# Editing a nanobody against a tail assembly chaperone

Target, a tail assembly chaperone: MEDREFFDLLYQQWSKTTGAQDTYWMPEEDESFPGLFSIIAVGKDDSRKPVASFLKEEDADFITAMHGCLADLTRKLNEALDEADRADYDRDSRECRLAELELENAELRRQLNPEGTK

Starting nanobody, numbered sequentially rather than by an antibody scheme: QVQLVESGGGLVQPGGSLRLSCAASGFTFGLFPMTWVRQAPGKGPEWIAVISGSLIFPRTDSTKGRFTISRDNAKNTLYLQMTSLKPEDTALYYCAKVTEIRPDGDFKYRGPGTQVTVSS

The two are predicted to dock like this:
């Protein structure tokens, strides 16, 4: 699987999650079960949609953190690939120009030394 | 160790502006939603806005359009730009990490706050 395809698939899976583009996911400790957490998707209108329940603290924190940053992460990864492609193109262009200059140099040297063999 | 330290409060006249800063350390700042909360004497805490990634969720209607939450992940700093300040904006302002919220709605990770006083 190509890296761009993989990053796009990650974004697609994220976009299908509860309120991906218009909520934030928030871990909230359960009132009846201290030490266990729920994840709630909270919208701009204070709407609340349940996502998960009965998670230990570290799992709830991880899930909400990763969910909250995934769109920005995949965008930044694709931008990094674009910059890498540009750098590859620039390098190939310089290699072509170097080869052209080497041929021109050899021709000029031949013109300056017409018996020229070695 | 998570630390949140606010600055930028003070005394300001009505109609004035302030910019609050919240310096964060001890966690990966850019991964977590953050909020500004204000607490006036004798009143409950009031969530001003939440920022999650690039999305902003205003929570208090009376500050909407006047207060702007933002973050700089490279500097681990959360900001609140306050304009058109009114005497009713007088409160202790604190920042909080939007995780591990206690059953009473309090934040496990919040700063000590910075006082904003709006009076002539």
């Amino acid at each position: 699987m190509e890296d761009r395809e993989f990053f796009d698939l990650l974004y697609q899976q994220w976009s299908k999650t509860t309120g991906a583009q218009d909520t934030y996911w928030m871990p909230e400790e359960d009132e009846s079960f201290p030490g266990l957490f729920s994840i709630i998707a909270v919208g701009k209108d204070d709407s609340r949609k349940p996502v998960a329940s009965f998670l230990k603290e570290e799992d709830a924190d991880f899930i909400t953190a990763m969910h909250g940053c995934l769109a920005d992460l995949t965008r930044k990864l694709n931008e990094a690939l674009d910059e890498a492609d540009r750098a590859d193109y620039d390098r190939d262009s310089r290699e072509c120009r170097l080869a052209e200059l080497e041929l021109e140099n050899a021709e000029l040297r031949r013109q300056l030394n017409p018996e020229g063999t070695k | 160790q998570v630390q949140l330290v606010e600055s930028g409060g003070g005394l300001v006249q009505p109609g004035g502006s302030l910019r609050l800063s919240c310096a964060a350390s001890g966690f990966t700042f850019g991964l977590f939603p953050m909020t500004w909360v204000r607490q006036a004497p004798g009143k409950g805490p009031e969530w001003i806005a939440v920022i999650s990634g690039s999305l902003i969720f205003p929570r208090t209607d009376s500050t909407k359009g006047r207060f702007t939450i933002s973050r700089d992940n490279a500097k681990n700093t959360l900001y609140l730009q306050m304009t058109s300040l009114k005497p009713e904006d007088t409160a202790l302002y604190y920042c909080a990490k939007v995780t591990e919220i206690r059953p009473d709605g309090d934040f496990k990770y919040r700063g000590p706050g910075t006082q904003v006083t709006v009076s002539s």

All structures and outcomes here came from computation, and none was measured in the laboratory.

## Mutant 1: R59Y

The first edit put tyrosine in place of Arg59 in the binder's CDR2 loop. The arginine had donated a hydrogen bond to target Tyr24 and formed a salt bridge with target Asp46.

Predicted affinity fell, and the starting design remained the parent sequence. The mutant could not be placed reliably on the target, so its contacts were unknown. A neutral tyrosine cannot form a salt bridge, which may explain the loss.

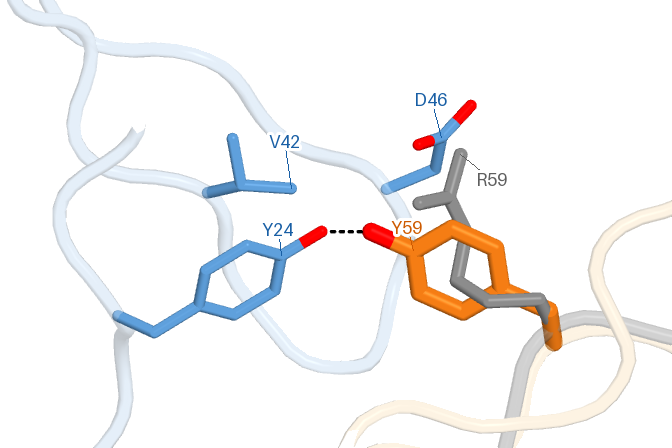
R59Y, with the old side chain in gray, the new one in orange, and target Tyr24, Val42 and Asp46 in blue. These views use one predicted model apiece and draw its polar contacts as dashes; the text follows the consensus of the predictions, so the two can differ.

## Mutant 2: L55R

Leu55 in CDR2, which only grazed target Gln21, became arginine.

Predicted affinity rose, and L55R entered the parent sequence. Arg55 hydrogen-bonded to the backbone of target Ala20 and Gln21. Its long, polar side chain probably suited this loop by reaching carbonyl oxygens that leucine could not use. The gain came even though binder Phe57 lost its contact with target Lys44, and binder Glu100 its contact with target Phe37.

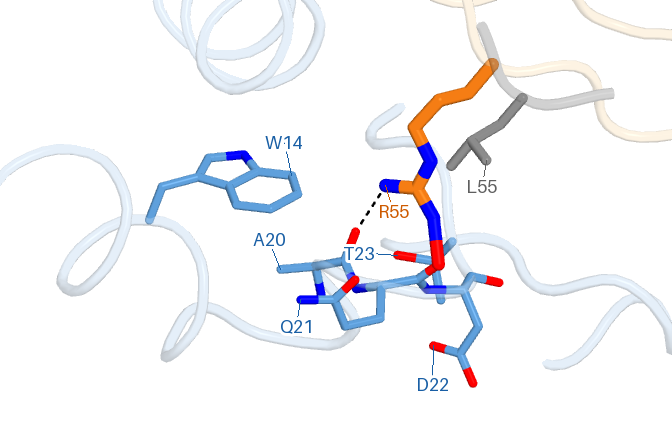
L55R beside target Trp14, Ala20 and Gln21.

## Mutant 3: R59Y with Arg55 present

R59Y was made again in the updated parent sequence, where binder Arg59 still engaged target Tyr24 and Asp46.

This time predicted affinity fell steeply, and the edit was dropped. Again no trustworthy model of the complex emerged. The added arginine at binder position 55 apparently could not make up for losing the one at 59.

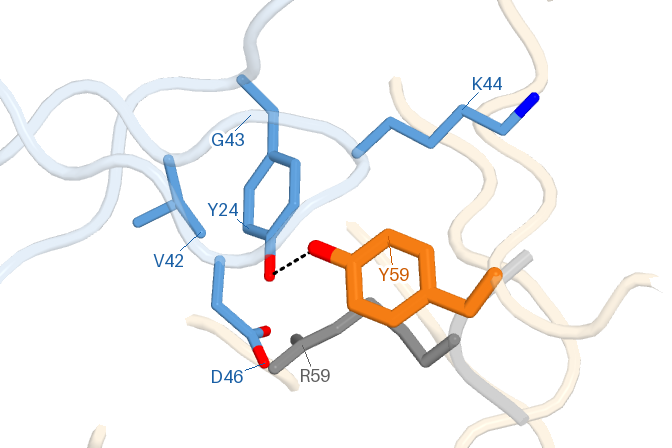
R59Y near target Tyr24, Lys44 and Asp46.

## Mutant 4: I101T

In CDR3, threonine replaced Ile101, which had rested against target Met26 and shared a backbone-to-backbone hydrogen bond with target Glu29.

Predicted affinity hardly moved, so the parent sequence kept isoleucine. Thr101 gave up those contacts and hydrogen-bonded to the backbone of target Pro27. The new polar interaction may have roughly repaid what was lost.

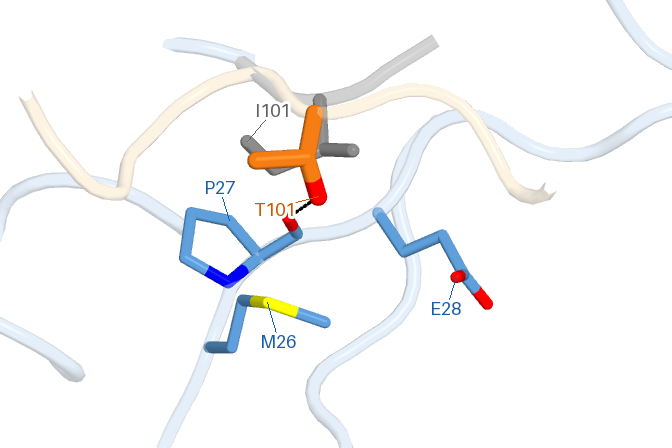
I101T alongside target Met26, Pro27 and Glu28.

## Mutant 5: F57R

The ring of Phe57 in CDR2 lay against target Asp22, Thr23 and Tyr24. This edit exchanged it for arginine.

A large fall in predicted affinity followed, and Phe57 stayed. The mutant's position on the target was too uncertain to assign contacts. Although a positive charge might seem to suit nearby target Asp22, the ring's packing probably mattered more.

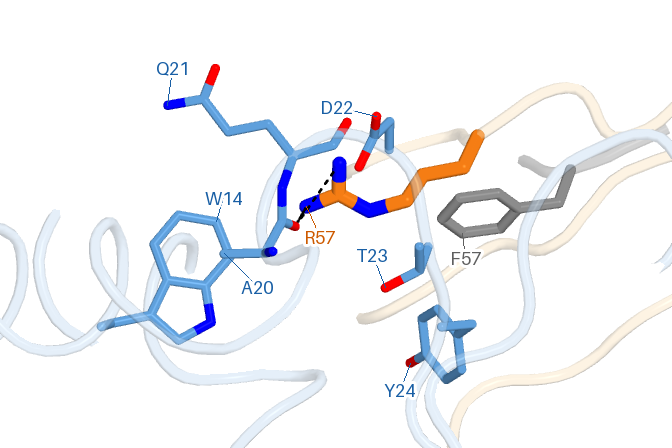
F57R with target Asp22, Thr23, Tyr24 and their neighbors.

## Mutant 6: L31F

Leu31 in CDR1 was changed to phenylalanine. In the parent sequence, the leucine made only marginal contact with Ala65 and Cys69 in a helical part of the target.

Predicted affinity rose sharply, and L31F was carried forward. Phe31 settled against target Phe62, Ala65 and Met66. Elsewhere, binder Pro33 gained contact with target Ala65, and binder Glu100 regained target Phe37. The broader ring likely covered a hydrophobic patch that leucine had scarcely reached.

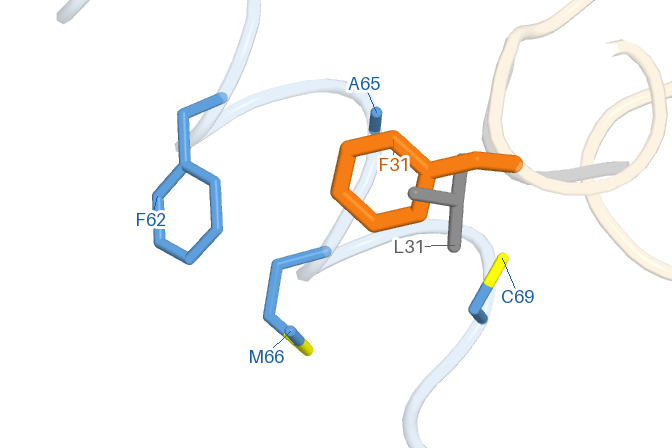
L31F facing target Phe62, Ala65, Met66 and Cys69.

## Mutant 7: G53T

Threonine was substituted for Gly53 in CDR2, which sat just within reach of target Gly68, Cys69 and Asp72.

The edit brought a steep fall in predicted affinity and was discarded. No dependable bound arrangement was found. Threonine's branched side chain may have crowded the target helix, or disfavored a loop shape that glycine allowed.

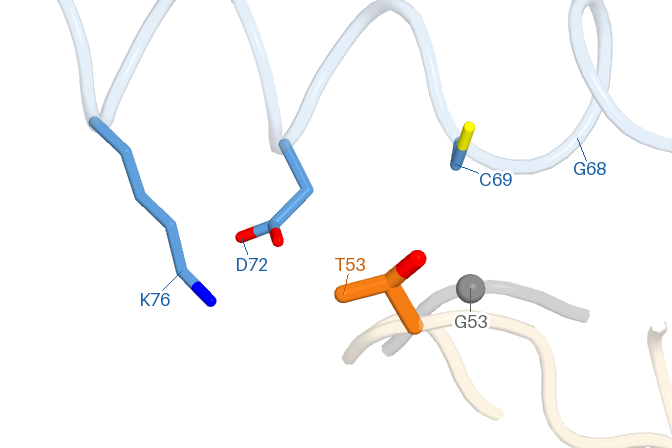
G53T near target Gly68, Cys69, Asp72 and Lys76.

## Mutant 8: F57N

Binder Phe57, now leaning on target Thr23 and Tyr24, was replaced with asparagine.

Predicted affinity fell heavily, leaving the parent sequence unchanged. As with arginine here, the complex could not be modelled with confidence. A short polar amide was presumably a poor substitute for a wide nonpolar ring.

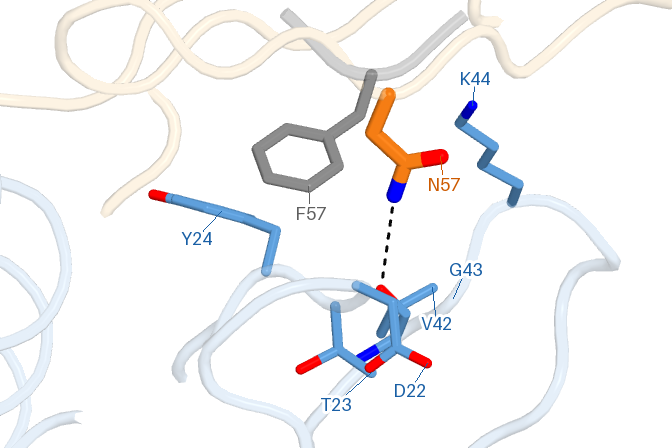
F57N among target Thr23, Tyr24, Val42 and Lys44.

## Mutant 9: G30K

Gly30 in CDR1, in faint contact with target Cys69, became lysine.

There was a large fall in predicted affinity, and glycine was retained. Lys30 made the same faint contact, so the contacts did not explain the result. One possibility was that the loop needed glycine's backbone freedom next to binder Phe31.

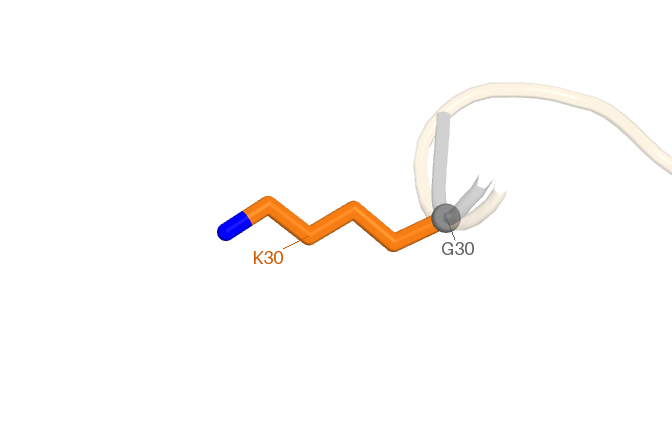
G30K, with no target residue close enough to be drawn.

## Mutant 10: F31Y

This edit added a hydroxyl to binder Phe31, whose ring nestled against target Phe62, Ala65 and Met66.

Predicted affinity fell, and the parent sequence kept phenylalanine. Yet Tyr31 preserved the packing and added hydrogen bonds to the backbone of target Phe62 and Met66. Removing water from a hydroxyl has a cost, and on this hydrophobic patch the new bonds may not have covered it.

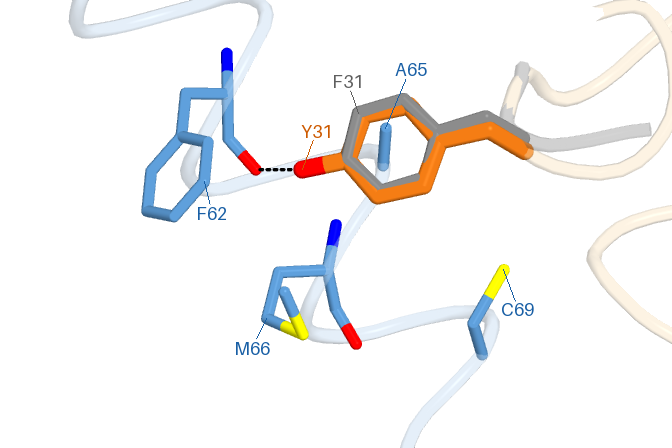
F31Y against target Phe62, Ala65, Met66 and Cys69.

## Mutant 11: E100G

Glu100 in CDR3 was reduced to glycine. The glutamate had touched target Phe37, Glu57 and Asp61, with its negative charge close to those of the acidic pair.

Predicted affinity rose, and E100G joined L55R and L31F in the parent sequence. The backbone of Gly100 formed a hydrogen bond to target Asp61. Relief from charge repulsion, together with this bond, probably outweighed the lost packing.

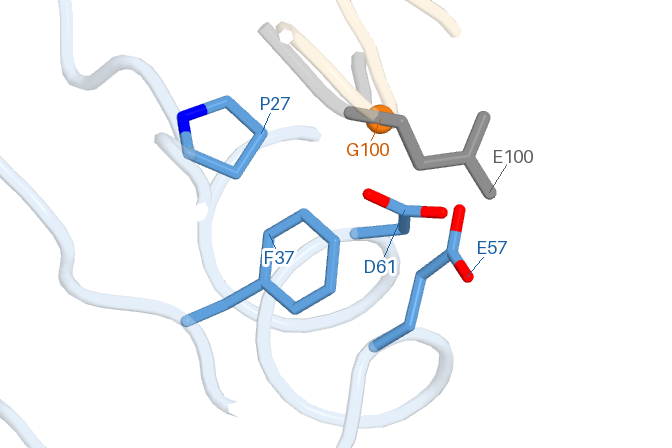
E100G with target Pro27, Phe37, Glu57 and Asp61.

## Mutant 12: R55W

Tryptophan took the place of binder Arg55, which by now lay against target Trp14 and hydrogen-bonded to the backbone of target Ala20.

The result was a fall in predicted affinity, so Arg55 remained. Trp55 rested on target Gln21 and Ala71 instead, and binder Phe57 recovered its contact with target Lys44. Like the original leucine, tryptophan made no hydrogen bond to the target loop, suggesting that polar reach counted for more than bulk.

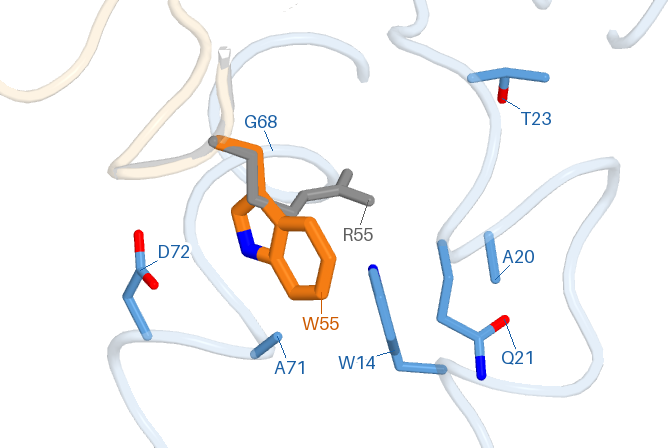
R55W amid target Trp14, Ala20, Gln21 and Ala71.

## Mutant 13: T99V

Thr99 in CDR3, which sat against target Asp61, was swapped for the similarly shaped but nonpolar valine.

Predicted affinity held about level, and the edit was not adopted. Val99 touched target Pro27 as well as Asp61, while binder Gly100 lost its hydrogen bond to that aspartate. These changes may have offset each other, and the threonine hydroxyl appeared dispensable.

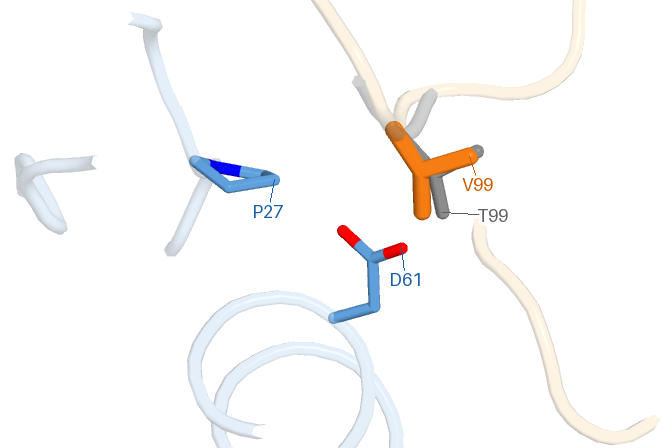
T99V beside target Pro27 and Asp61.

## Mutant 14: T99S

Binder Thr99, still against target Asp61, was next trimmed to serine, keeping the hydroxyl and removing the methyl group.

Little changed in predicted affinity, and threonine stayed. Ser99 only brushed target Pro27 and Asp61. Taken with valine, this suggested that the choice among these small side chains mattered little.

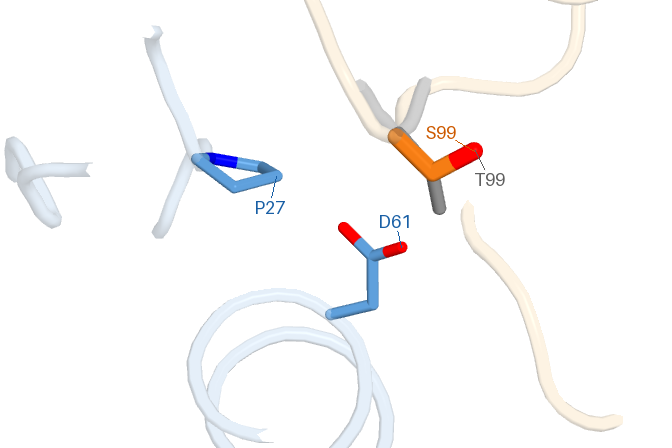
T99S beside target Pro27 and Asp61.

## Mutant 15: F57L

Leucine, hydrophobic but not aromatic, replaced binder Phe57 at its contact with target Thr23 and Tyr24.

Predicted affinity fell sharply, and the mutant was set aside. Leu57 contacted target Tyr24 and Lys44, and binder Pro33 and Ser52 also came against that tyrosine. However, binder Arg59 lost its hydrogen bond and packing with target Tyr24, bonding instead to the backbone of target Gly43, and binder Val98 left target Met26. The ring may therefore have helped organize the surrounding interface.

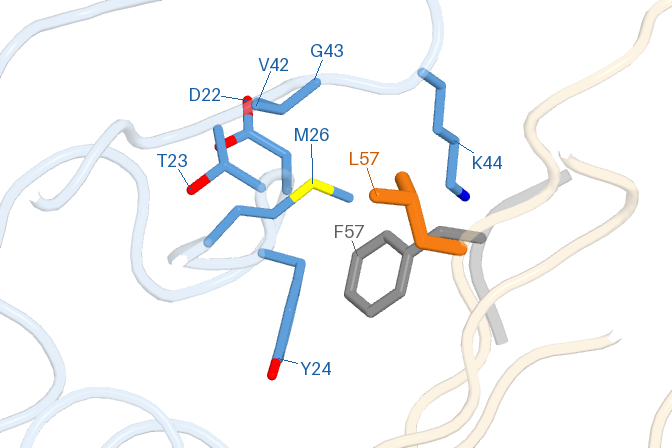
F57L near target Tyr24, Met26, Gly43 and Lys44.

## Mutant 16: F57M

Binder Phe57, on target Thr23 and Tyr24, was changed to the flexible, nonpolar methionine.

The fall in predicted affinity was large, and phenylalanine was kept. Met57 touched the same target residues, binder Ser52 gained contact with target Gly68, and binder Ile101 formed a backbone hydrogen bond with target Pro27. But binder Arg59 again traded its hydrogen bond to target Tyr24 for one to the backbone of target Gly43. Since charged, polar and aliphatic replacements all fared badly, the flat aromatic shape was probably what this position required.

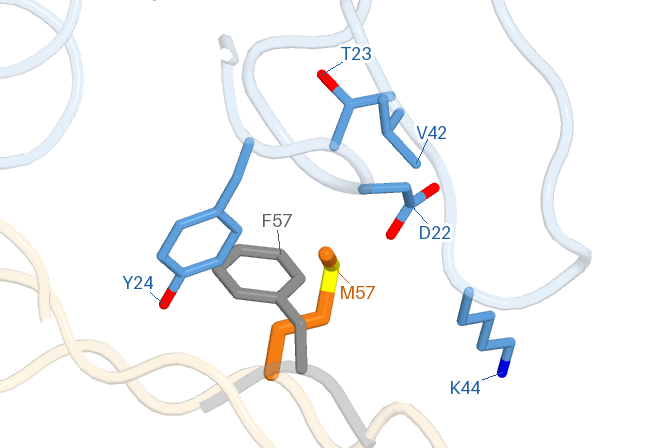
F57M with target Thr23, Tyr24, Val42 and Lys44.

## The final design and the target's preferences

The best design combined L31F, L55R and E100G. Its predicted affinity had risen far above that of the starting nanobody, and its interface was modelled with confidence.

Final sequence: QVQLVESGGGLVQPGGSLRLSCAASGFTFGFFPMTWVRQAPGKGPEWIAVISGSRIFPRTDSTKGRFTISRDNAKNTLYLQMTSLKPEDTALYYCAKVTGIRPDGDFKYRGPGTQVTVSS

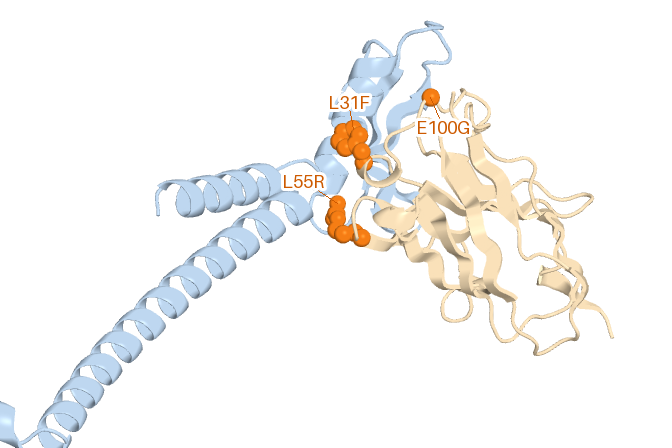
The whole final complex, with the target in pale blue, the binder in pale orange, and the side chains changed by L31F, L55R and E100G as orange spheres.

The predictions favored phenylalanine at binder position 31, covering target Phe62, Ala65 and Met66, and at position 57, against target Thr23 and Tyr24. They favored arginine at binder position 55, reaching target Trp14 and the Ala20 backbone, and at position 59, engaging target Tyr24 and Asp46. Glycine was preferred at binder positions 30, 53 and 100, though each was compared with only one alternative. Binder positions 99 and 101 tolerated the modest edits tried.

Other modelled contacts went untested, including binder Trp47 and Val98 with target Met26, binder Ser54 with target Asp72, and the salt bridge from binder Lys108 to target Glu57.

On the binder, the predictions argued against a negative charge facing target Glu57 and Asp61, a hydroxyl on the ring at 31, added bulk at 30 or 53, hydrophobic side chains at 55, and loss of the ring at 57 or the arginine at 59.